# Fitting a nanobody to an AraC-type DNA-binding domain

The target, an AraC-type DNA-binding domain-containing protein from Burkholderiales (possibly just one domain of it): MLSLAALELRHLAPPPPAPTLRWSEGELERLERARELLATRMDRDITLAWLCASVGMNEHRLKQGFRSVFGTTPQRMLLELRMRRAWALLETGCQVAQAGWQVGYAHPSNFSAAFTRFFGRSPKSVFGRRSG

The starting binder, a nanobody: QVQLVESGGGLVQAGGSLRLSCAASGYTDDTDYYGWFRQAPGKEREGVAAMDLRFDITLYADSVKGRFTISRDKGKNTVYLQMDSLKPEDTATYYCAADDFSRRRKPEYHWGQGTQVTVSS

The site is mostly helical. There the target mixes hydrophobic residues, including Met77, Leu81, Trp87, Ala88 and Phe119, with charged Glu80, Arg84, Arg85 and Glu91. Numbering runs sequentially along each chain and follows no antibody scheme.

Every structure and outcome here comes from a computer prediction, not from an experiment. Each step makes two swaps in the template, meaning the best binder so far.

## The binder's CDR loops on the helical face

Q: Step 1 makes Phe55Leu and Arg105Ala. Phe55, in CDR2, rests on target Met77, Glu80, Leu81 and Arg84, while Arg105, in CDR3, grazes target Phe118, Phe119 and Gly120. Would this variant bind more weakly than the template, or more strongly?

A: Far more weakly, the prediction says, so the template stays. No reliable complex emerges. Leucine may cover too little of the ring's patch, though neither swap is tested alone.

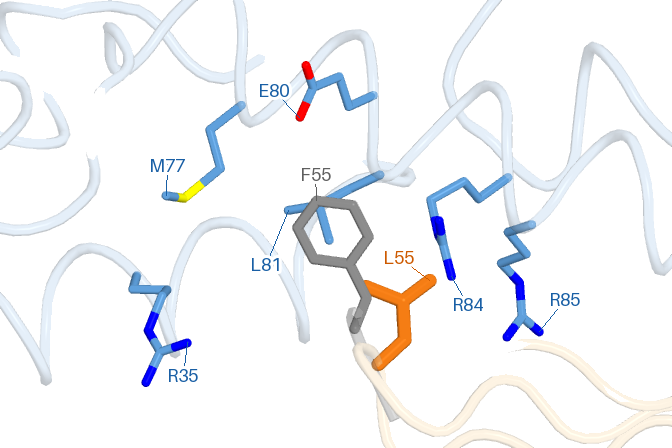
Phe55Leu, with the old side chain gray, the new one orange, and target Arg35, Met77, Glu80, Leu81, Arg84 and Arg85 blue. These views use one predicted model apiece and draw its polar contacts as dashes; some don't hold up in repeat predictions, and the text doesn't count them.

Q: Step 2 combines Phe55Asn, at that same patch, with Ser102Ile in CDR3, where serine brushes target Glu80 and Arg84. Does the binder attach better than before?

A: No, it is predicted to attach far less well, and the template stands. Its placement is uncertain, but small, polar asparagine plausibly suits target Met77 and Leu81 poorly.

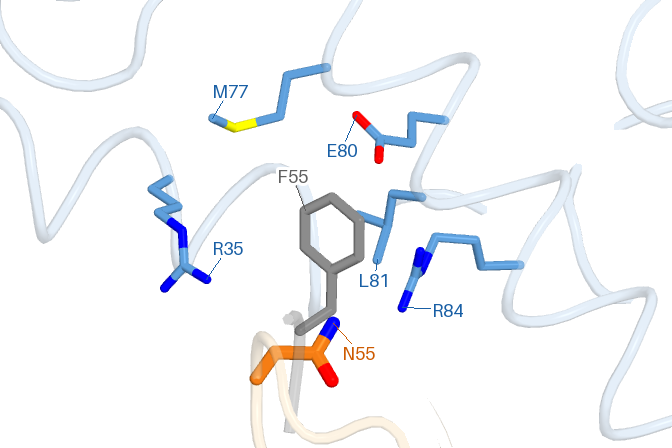
Phe55Asn, overlaid on the template's pose, near target Met77, Glu80, Leu81 and Arg84.

Q: Consider step 3, Tyr34Phe and Pro107Leu. Tyr34, in CDR1, has no lasting target contact, while Pro107, in CDR3, lies against target Trp87 and Phe119. Does the pair raise, lower or preserve binding?

A: It lowers predicted binding sharply and is dropped. Without a dependable structure, contacts cannot explain why.

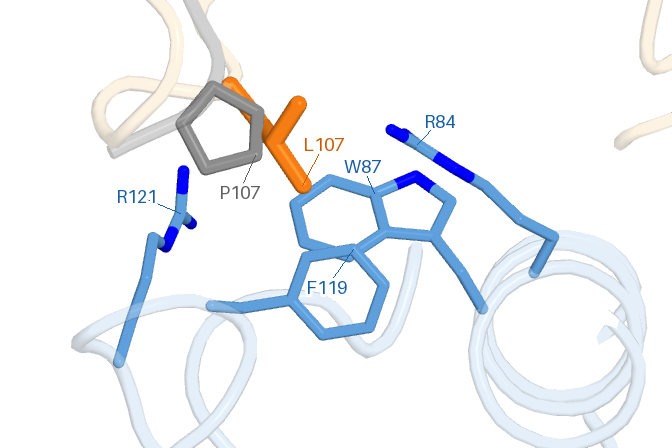
Pro107Leu near target Arg84, Trp87, Phe119 and Arg121.

Q: Step 4 makes Arg54Ile and Arg105Gly. Arg54, in CDR2, leans on target Glu80 and Arg84, with a salt bridge to the former and a backbone hydrogen bond to target Arg35. Arg105 only skims the target. Would ordering this give me a better binder?

A: No, a much worse one is expected, so the template holds. No trustworthy arrangement appears, leaving it unclear which lost arginine matters.

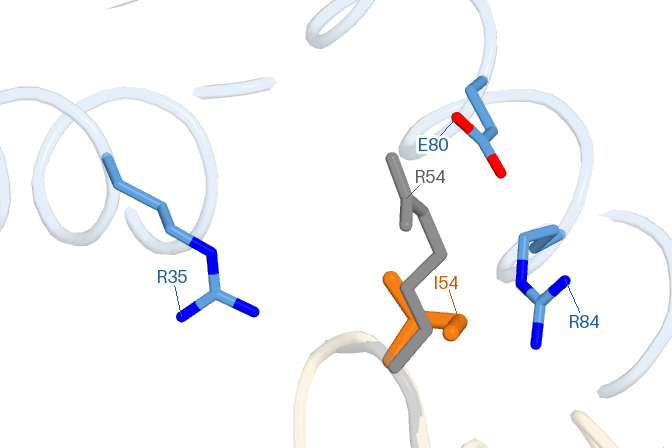
Arg54Ile, overlaid on the template's pose, near target Arg35, Glu80 and Arg84.

Q: Step 5 makes Tyr33Phe and Phe101Asp. Tyr33, in CDR1, touches target Trp87, Ala88 and Glu91, hydrogen-bonding to the last. Phe101, in CDR3, sits against target Arg84, Trp87 and Phe119. Would binding be weaker or stronger?

A: Far weaker, as modelled, and neither swap stays. The binder finds no convincing position. Losing the hydroxyl, putting a charge among aromatic rings, or both could be responsible.

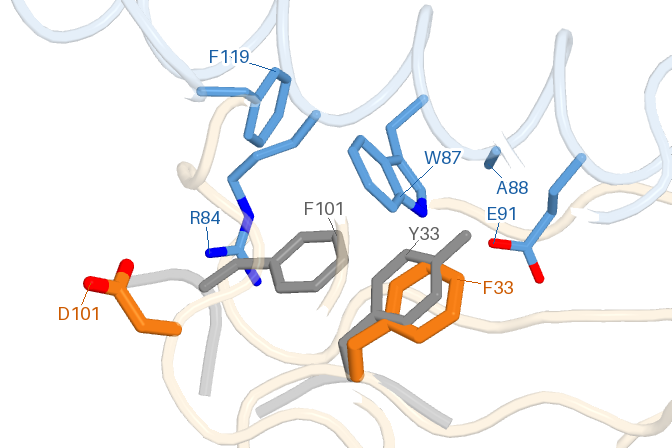
Tyr33Phe and Phe101Asp, overlaid on the template's pose, near target Trp87, Glu91 and Phe119.

Q: Step 6 pairs Thr31Ile, at a CDR1 position without steady target contact, with Arg54Ile, replacing the salt-bridge partner of target Glu80. Does the binder attach better afterwards?

A: Yes, it is predicted to attach far better, and this becomes the template. Ile54 gives up the salt bridge but keeps the packing against target Arg84 and the backbone bond to target Arg35. Ile31 makes no steady contact, so contacts do not explain the gain. Since step 4 shares Arg54Ile, either losing Arg105 hurts there, Ile31 helps here, or both.

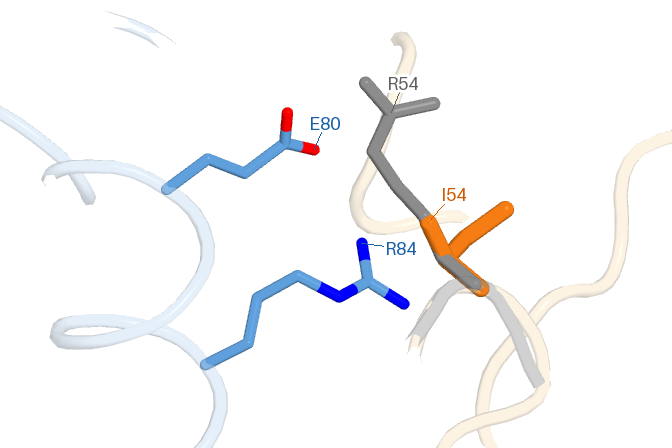
Arg54Ile near target Glu80 and Arg84.

Q: Consider step 7, Ser102Trp and Tyr109Arg, both in CDR3. Ser102 lightly touches target Glu80 and Arg84, and Tyr109 hydrogen-bonds to target Trp87 and Glu91. Is binding raised, lowered or preserved?

A: Computed binding is greatly lowered, and the template is unchanged. Trp102 meets target Glu80 and Arg109 forms a salt bridge with target Glu91, but the tyrosine's bonds go, as does a backbone bond from Pro107 to target Arg121. Tryptophan's bulk may disturb the loop.

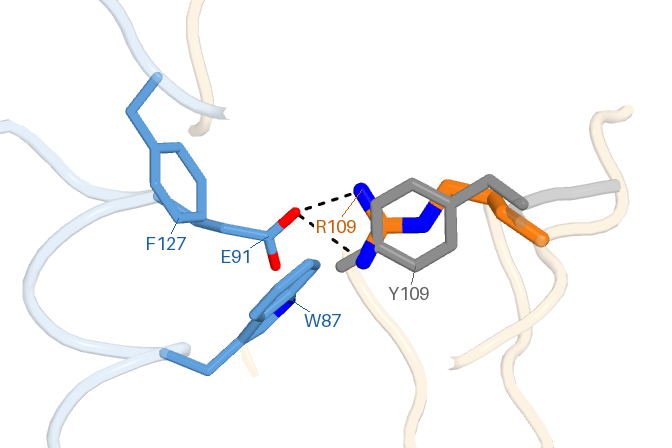
Tyr109Arg near target Trp87, Glu91 and Phe127.

## CDR2 around target Leu81 and Arg84

Q: Step 8 makes Ile54Leu and Phe55Leu. Ile54 contacts target Arg35 and Arg84, and Phe55 covers target Met77, Glu80, Leu81 and Arg84. Would the variant bind more weakly or more strongly?

A: Much more weakly, by prediction, and it is set aside. Leu54 keeps only target Arg84, and Leu55 only target Leu81. The binder shifts, losing contacts with target Trp87, Ala88 and Arg121. A broad ring at 55 may help seat the whole interface.

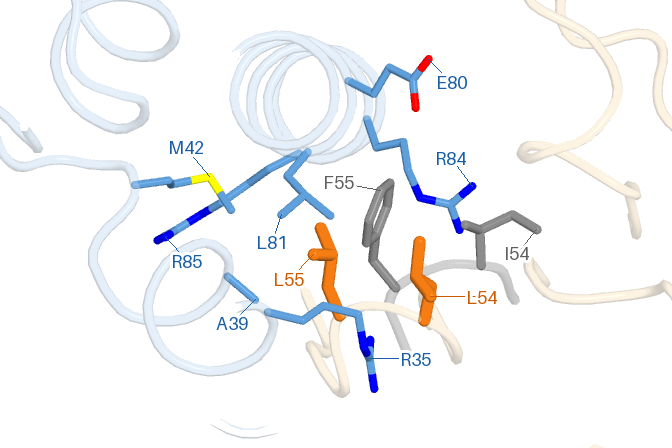
Ile54Leu and Phe55Leu near target Arg35, Glu80, Leu81 and Arg84.

Q: Step 9 makes Ile54Glu, beside target Arg84, and Pro107Gly, where proline contacts target Trp87, Phe119 and Arg121. Does the binder now attach better?

A: No, it is expected to attach far less well, so the template remains. The geometry is unresolved, although target Glu80 could repel a glutamate at 54.

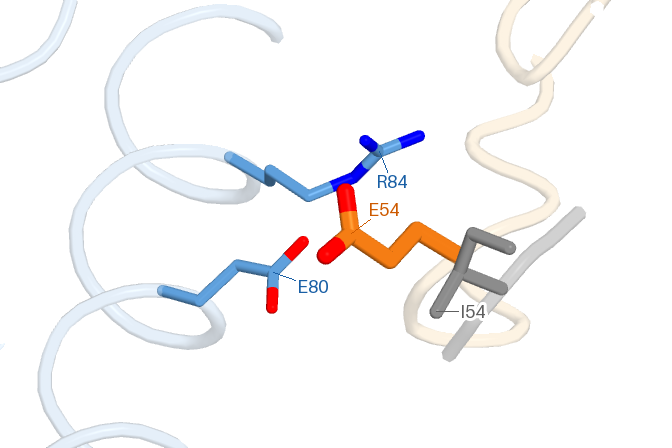
Ile54Glu, overlaid on the template's pose, near target Glu80 and Arg84.

Q: Consider step 10, Phe55Pro and Pro107Arg, replacing residues that lie on the target's Leu81 and Trp87 patches respectively. Does this raise, lower or preserve binding?

A: It lowers modelled binding steeply and is discarded. No clear binding mode appears. Proline may bend CDR2 while removing its ring, and Arg107 may sit badly near target Arg121.

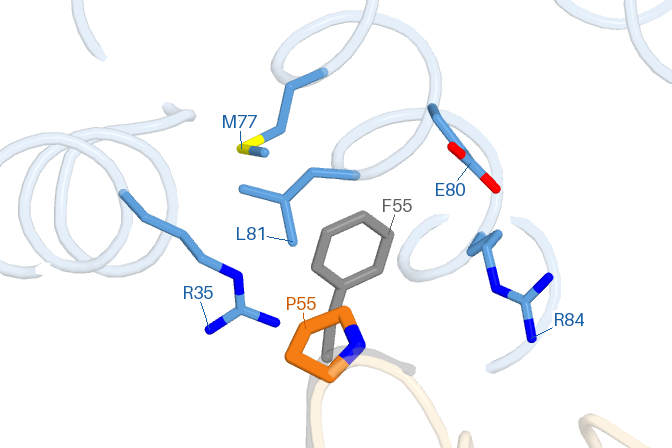
Phe55Pro, overlaid on the template's pose, near target Met77, Leu81 and Arg84.

Q: Step 11 makes Phe55Gln and Ser102Trp. Both old residues reach target Glu80 and Arg84, the serine only faintly. Would ordering this give me a better binder?

A: No, a far worse one is predicted, and the template stays. The complex is too uncertain to read, but flexible, polar glutamine probably cannot replace a flat hydrophobic ring.

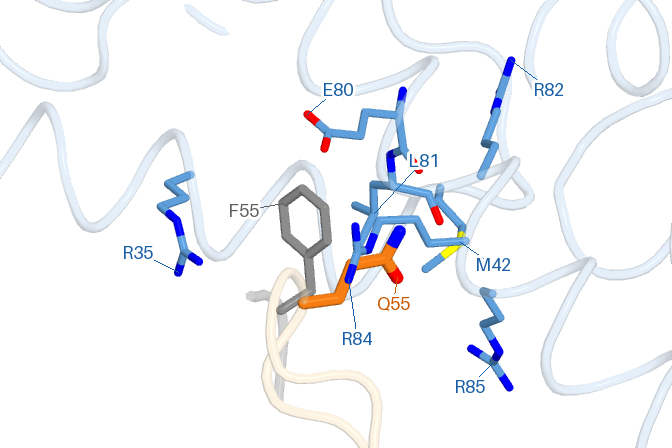
Phe55Gln, overlaid on the template's pose, near target Glu80, Leu81 and Arg84.

Q: Step 12 makes Ile54Tyr and Phe55Tyr, changing two neighbours that both press against target Arg84. Would binding be weaker or stronger?

A: Weaker, according to the model, so neither is kept. Tyr55 preserves the ring's contacts and adds a hydrogen bond to target Glu80. However, Tyr54 stops packing against target Arg84, and the backbone bonds from Asp32 to target Arg84 and from Pro107 to target Arg121 disappear. Those losses seem to outweigh the added bond.

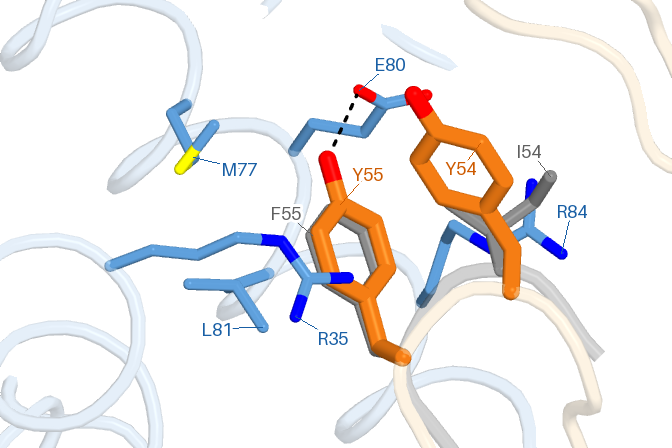
Ile54Tyr and Phe55Tyr near target Arg35, Met77, Glu80, Leu81 and Arg84.

## Along target Arg85, Ala88 and Glu91

Q: Step 13 makes Asp100Arg and Tyr109Arg in CDR3. Asp100 has no persistent target contact, while Tyr109 hydrogen-bonds to target Trp87 and Glu91. Does the binder attach better than before?

A: Yes, it is predicted to attach better, and both swaps enter the template. Arg109 forms a salt bridge with target Glu91, Arg100 has no steady partner, and Pro107 loses its bond to target Arg121. The same bridge appears in step 7, suggesting that the accompanying swap makes the difference.

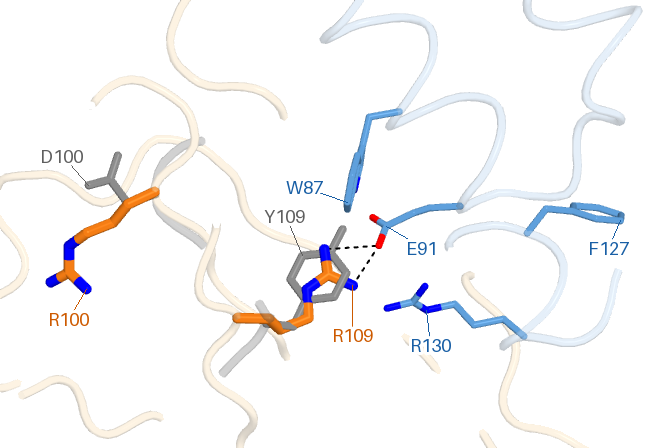
Asp100Arg and Tyr109Arg with target Trp87, Glu91, Phe127 and Arg130.

Q: Consider step 14, Ile54Trp and Leu59Met in CDR2. Ile54 rests on target Arg84, and Leu59 on target Ala88 and Leu89. Is binding raised, lowered or preserved?

A: Predicted binding is lowered, and the template holds. Trp54 still touches target Arg84, Met59 adds target Arg85 and Thr92, and framework Ala61 also reaches that threonine. These wider contacts do not explain the decline, though position 54 may tolerate large rings poorly.

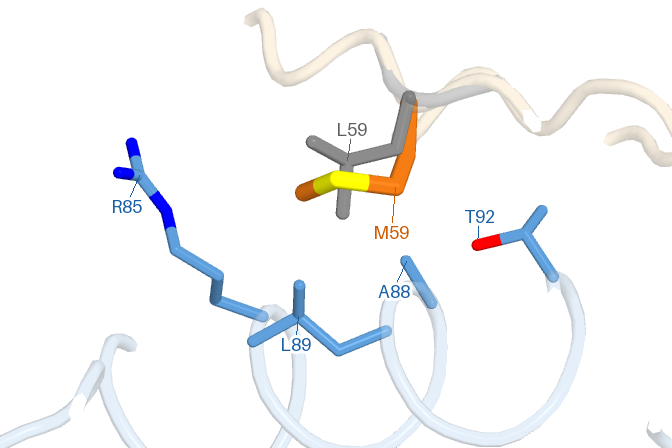
Leu59Met near target Arg85, Ala88, Leu89 and Thr92.

Q: Step 15 makes Ile57Phe and Pro107Gly. Ile57, in CDR2, lies against target Arg85, while Pro107 now merely grazes target Phe119 and Arg121. Would ordering this give me a better binder?

A: Yes, a better one is expected, and it becomes the template. Phe57 spans target Arg85 and Ala88, while Gly107 has no steady contact. Binder Gly47 and Ser102 gain hydrogen bonds to target Glu91 and Glu80 respectively, and Ala61 meets target Thr92. The ring may fill the surface better, and the proline may be easier to spare than in step 9, but neither effect is isolated.

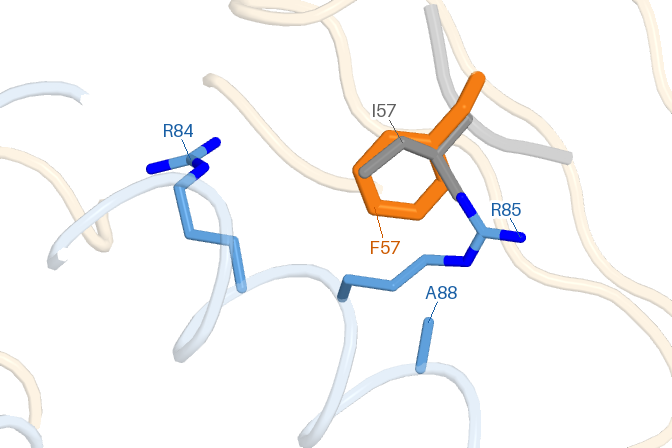
Ile57Phe near target Arg84, Arg85 and Ala88.

Q: Step 16 makes Asp52Glu in CDR2 and Arg109Tyr in CDR3. The old residues form salt bridges with target Arg84 and Glu91 respectively. Would this bind more weakly or more strongly?

A: Far more weakly, as computed, and the template stands. Glu52 keeps its bridge, while Tyr109 trades a bridge for packing against target Glu91 and a hydrogen bond to target Trp87. The binder shifts: Phe57 reaches target Arg84, but Asp32 loses its backbone bond there, and Ala50 and Ser102 lose their hold on target Ala88 and Glu80. The longer acid, the missing charge pair, or both may unsettle the fit.

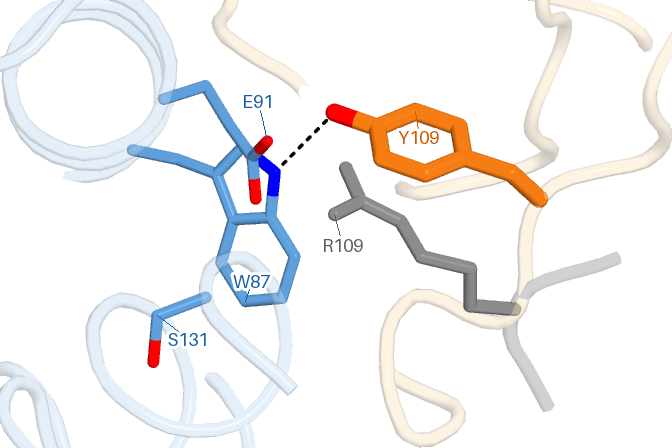
Arg109Tyr near target Trp87, Glu91 and Ser131.

## The whole interface

The best design, from step 15, carries Thr31Ile, Arg54Ile, Ile57Phe, Asp100Arg, Pro107Gly and Tyr109Arg. It is predicted to bind far better than the start, with a confidently modelled interface.

Its sequence: QVQLVESGGGLVQAGGSLRLSCAASGYTDDIDYYGWFRQAPGKEREGVAAMDLIFDFTLYADSVKGRFTISRDKGKNTVYLQMDSLKPEDTATYYCAADRFSRRRKGERHWGQGTQVTVSS

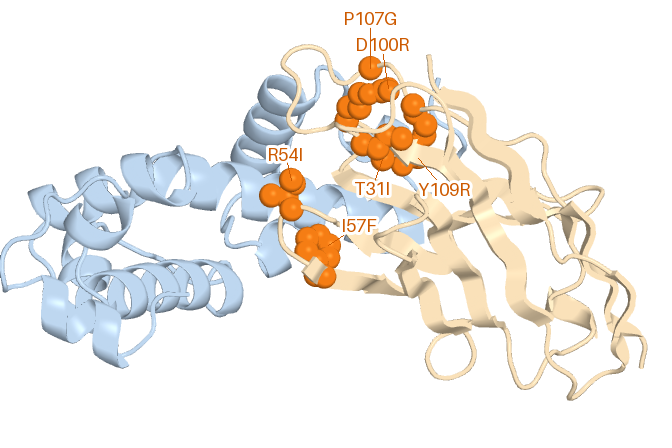
The final complex, with the target pale blue, the binder pale orange and side chains changed from the start as orange spheres.

The predictions favor a binder that surrounds target Arg84, meeting its charge with Asp32 and Asp52 and packing around it with Ile54, Phe55 and Phe101. Further along, they favor hydrophobic Phe57 and Leu59 over target Arg85 and Ala88, with Tyr33 and positively charged Arg109 addressing target Glu91. Ile31, Arg100 and Gly107 arrive in favored pairs but have no steady target contact.

They argue against nonaromatic residues at binder position 55, acids at 54 or 101, large rings at 54 or 102, and possibly a longer acid at 52 or a small residue at 105. Because swaps always come in pairs, each of these preferences remains an inference.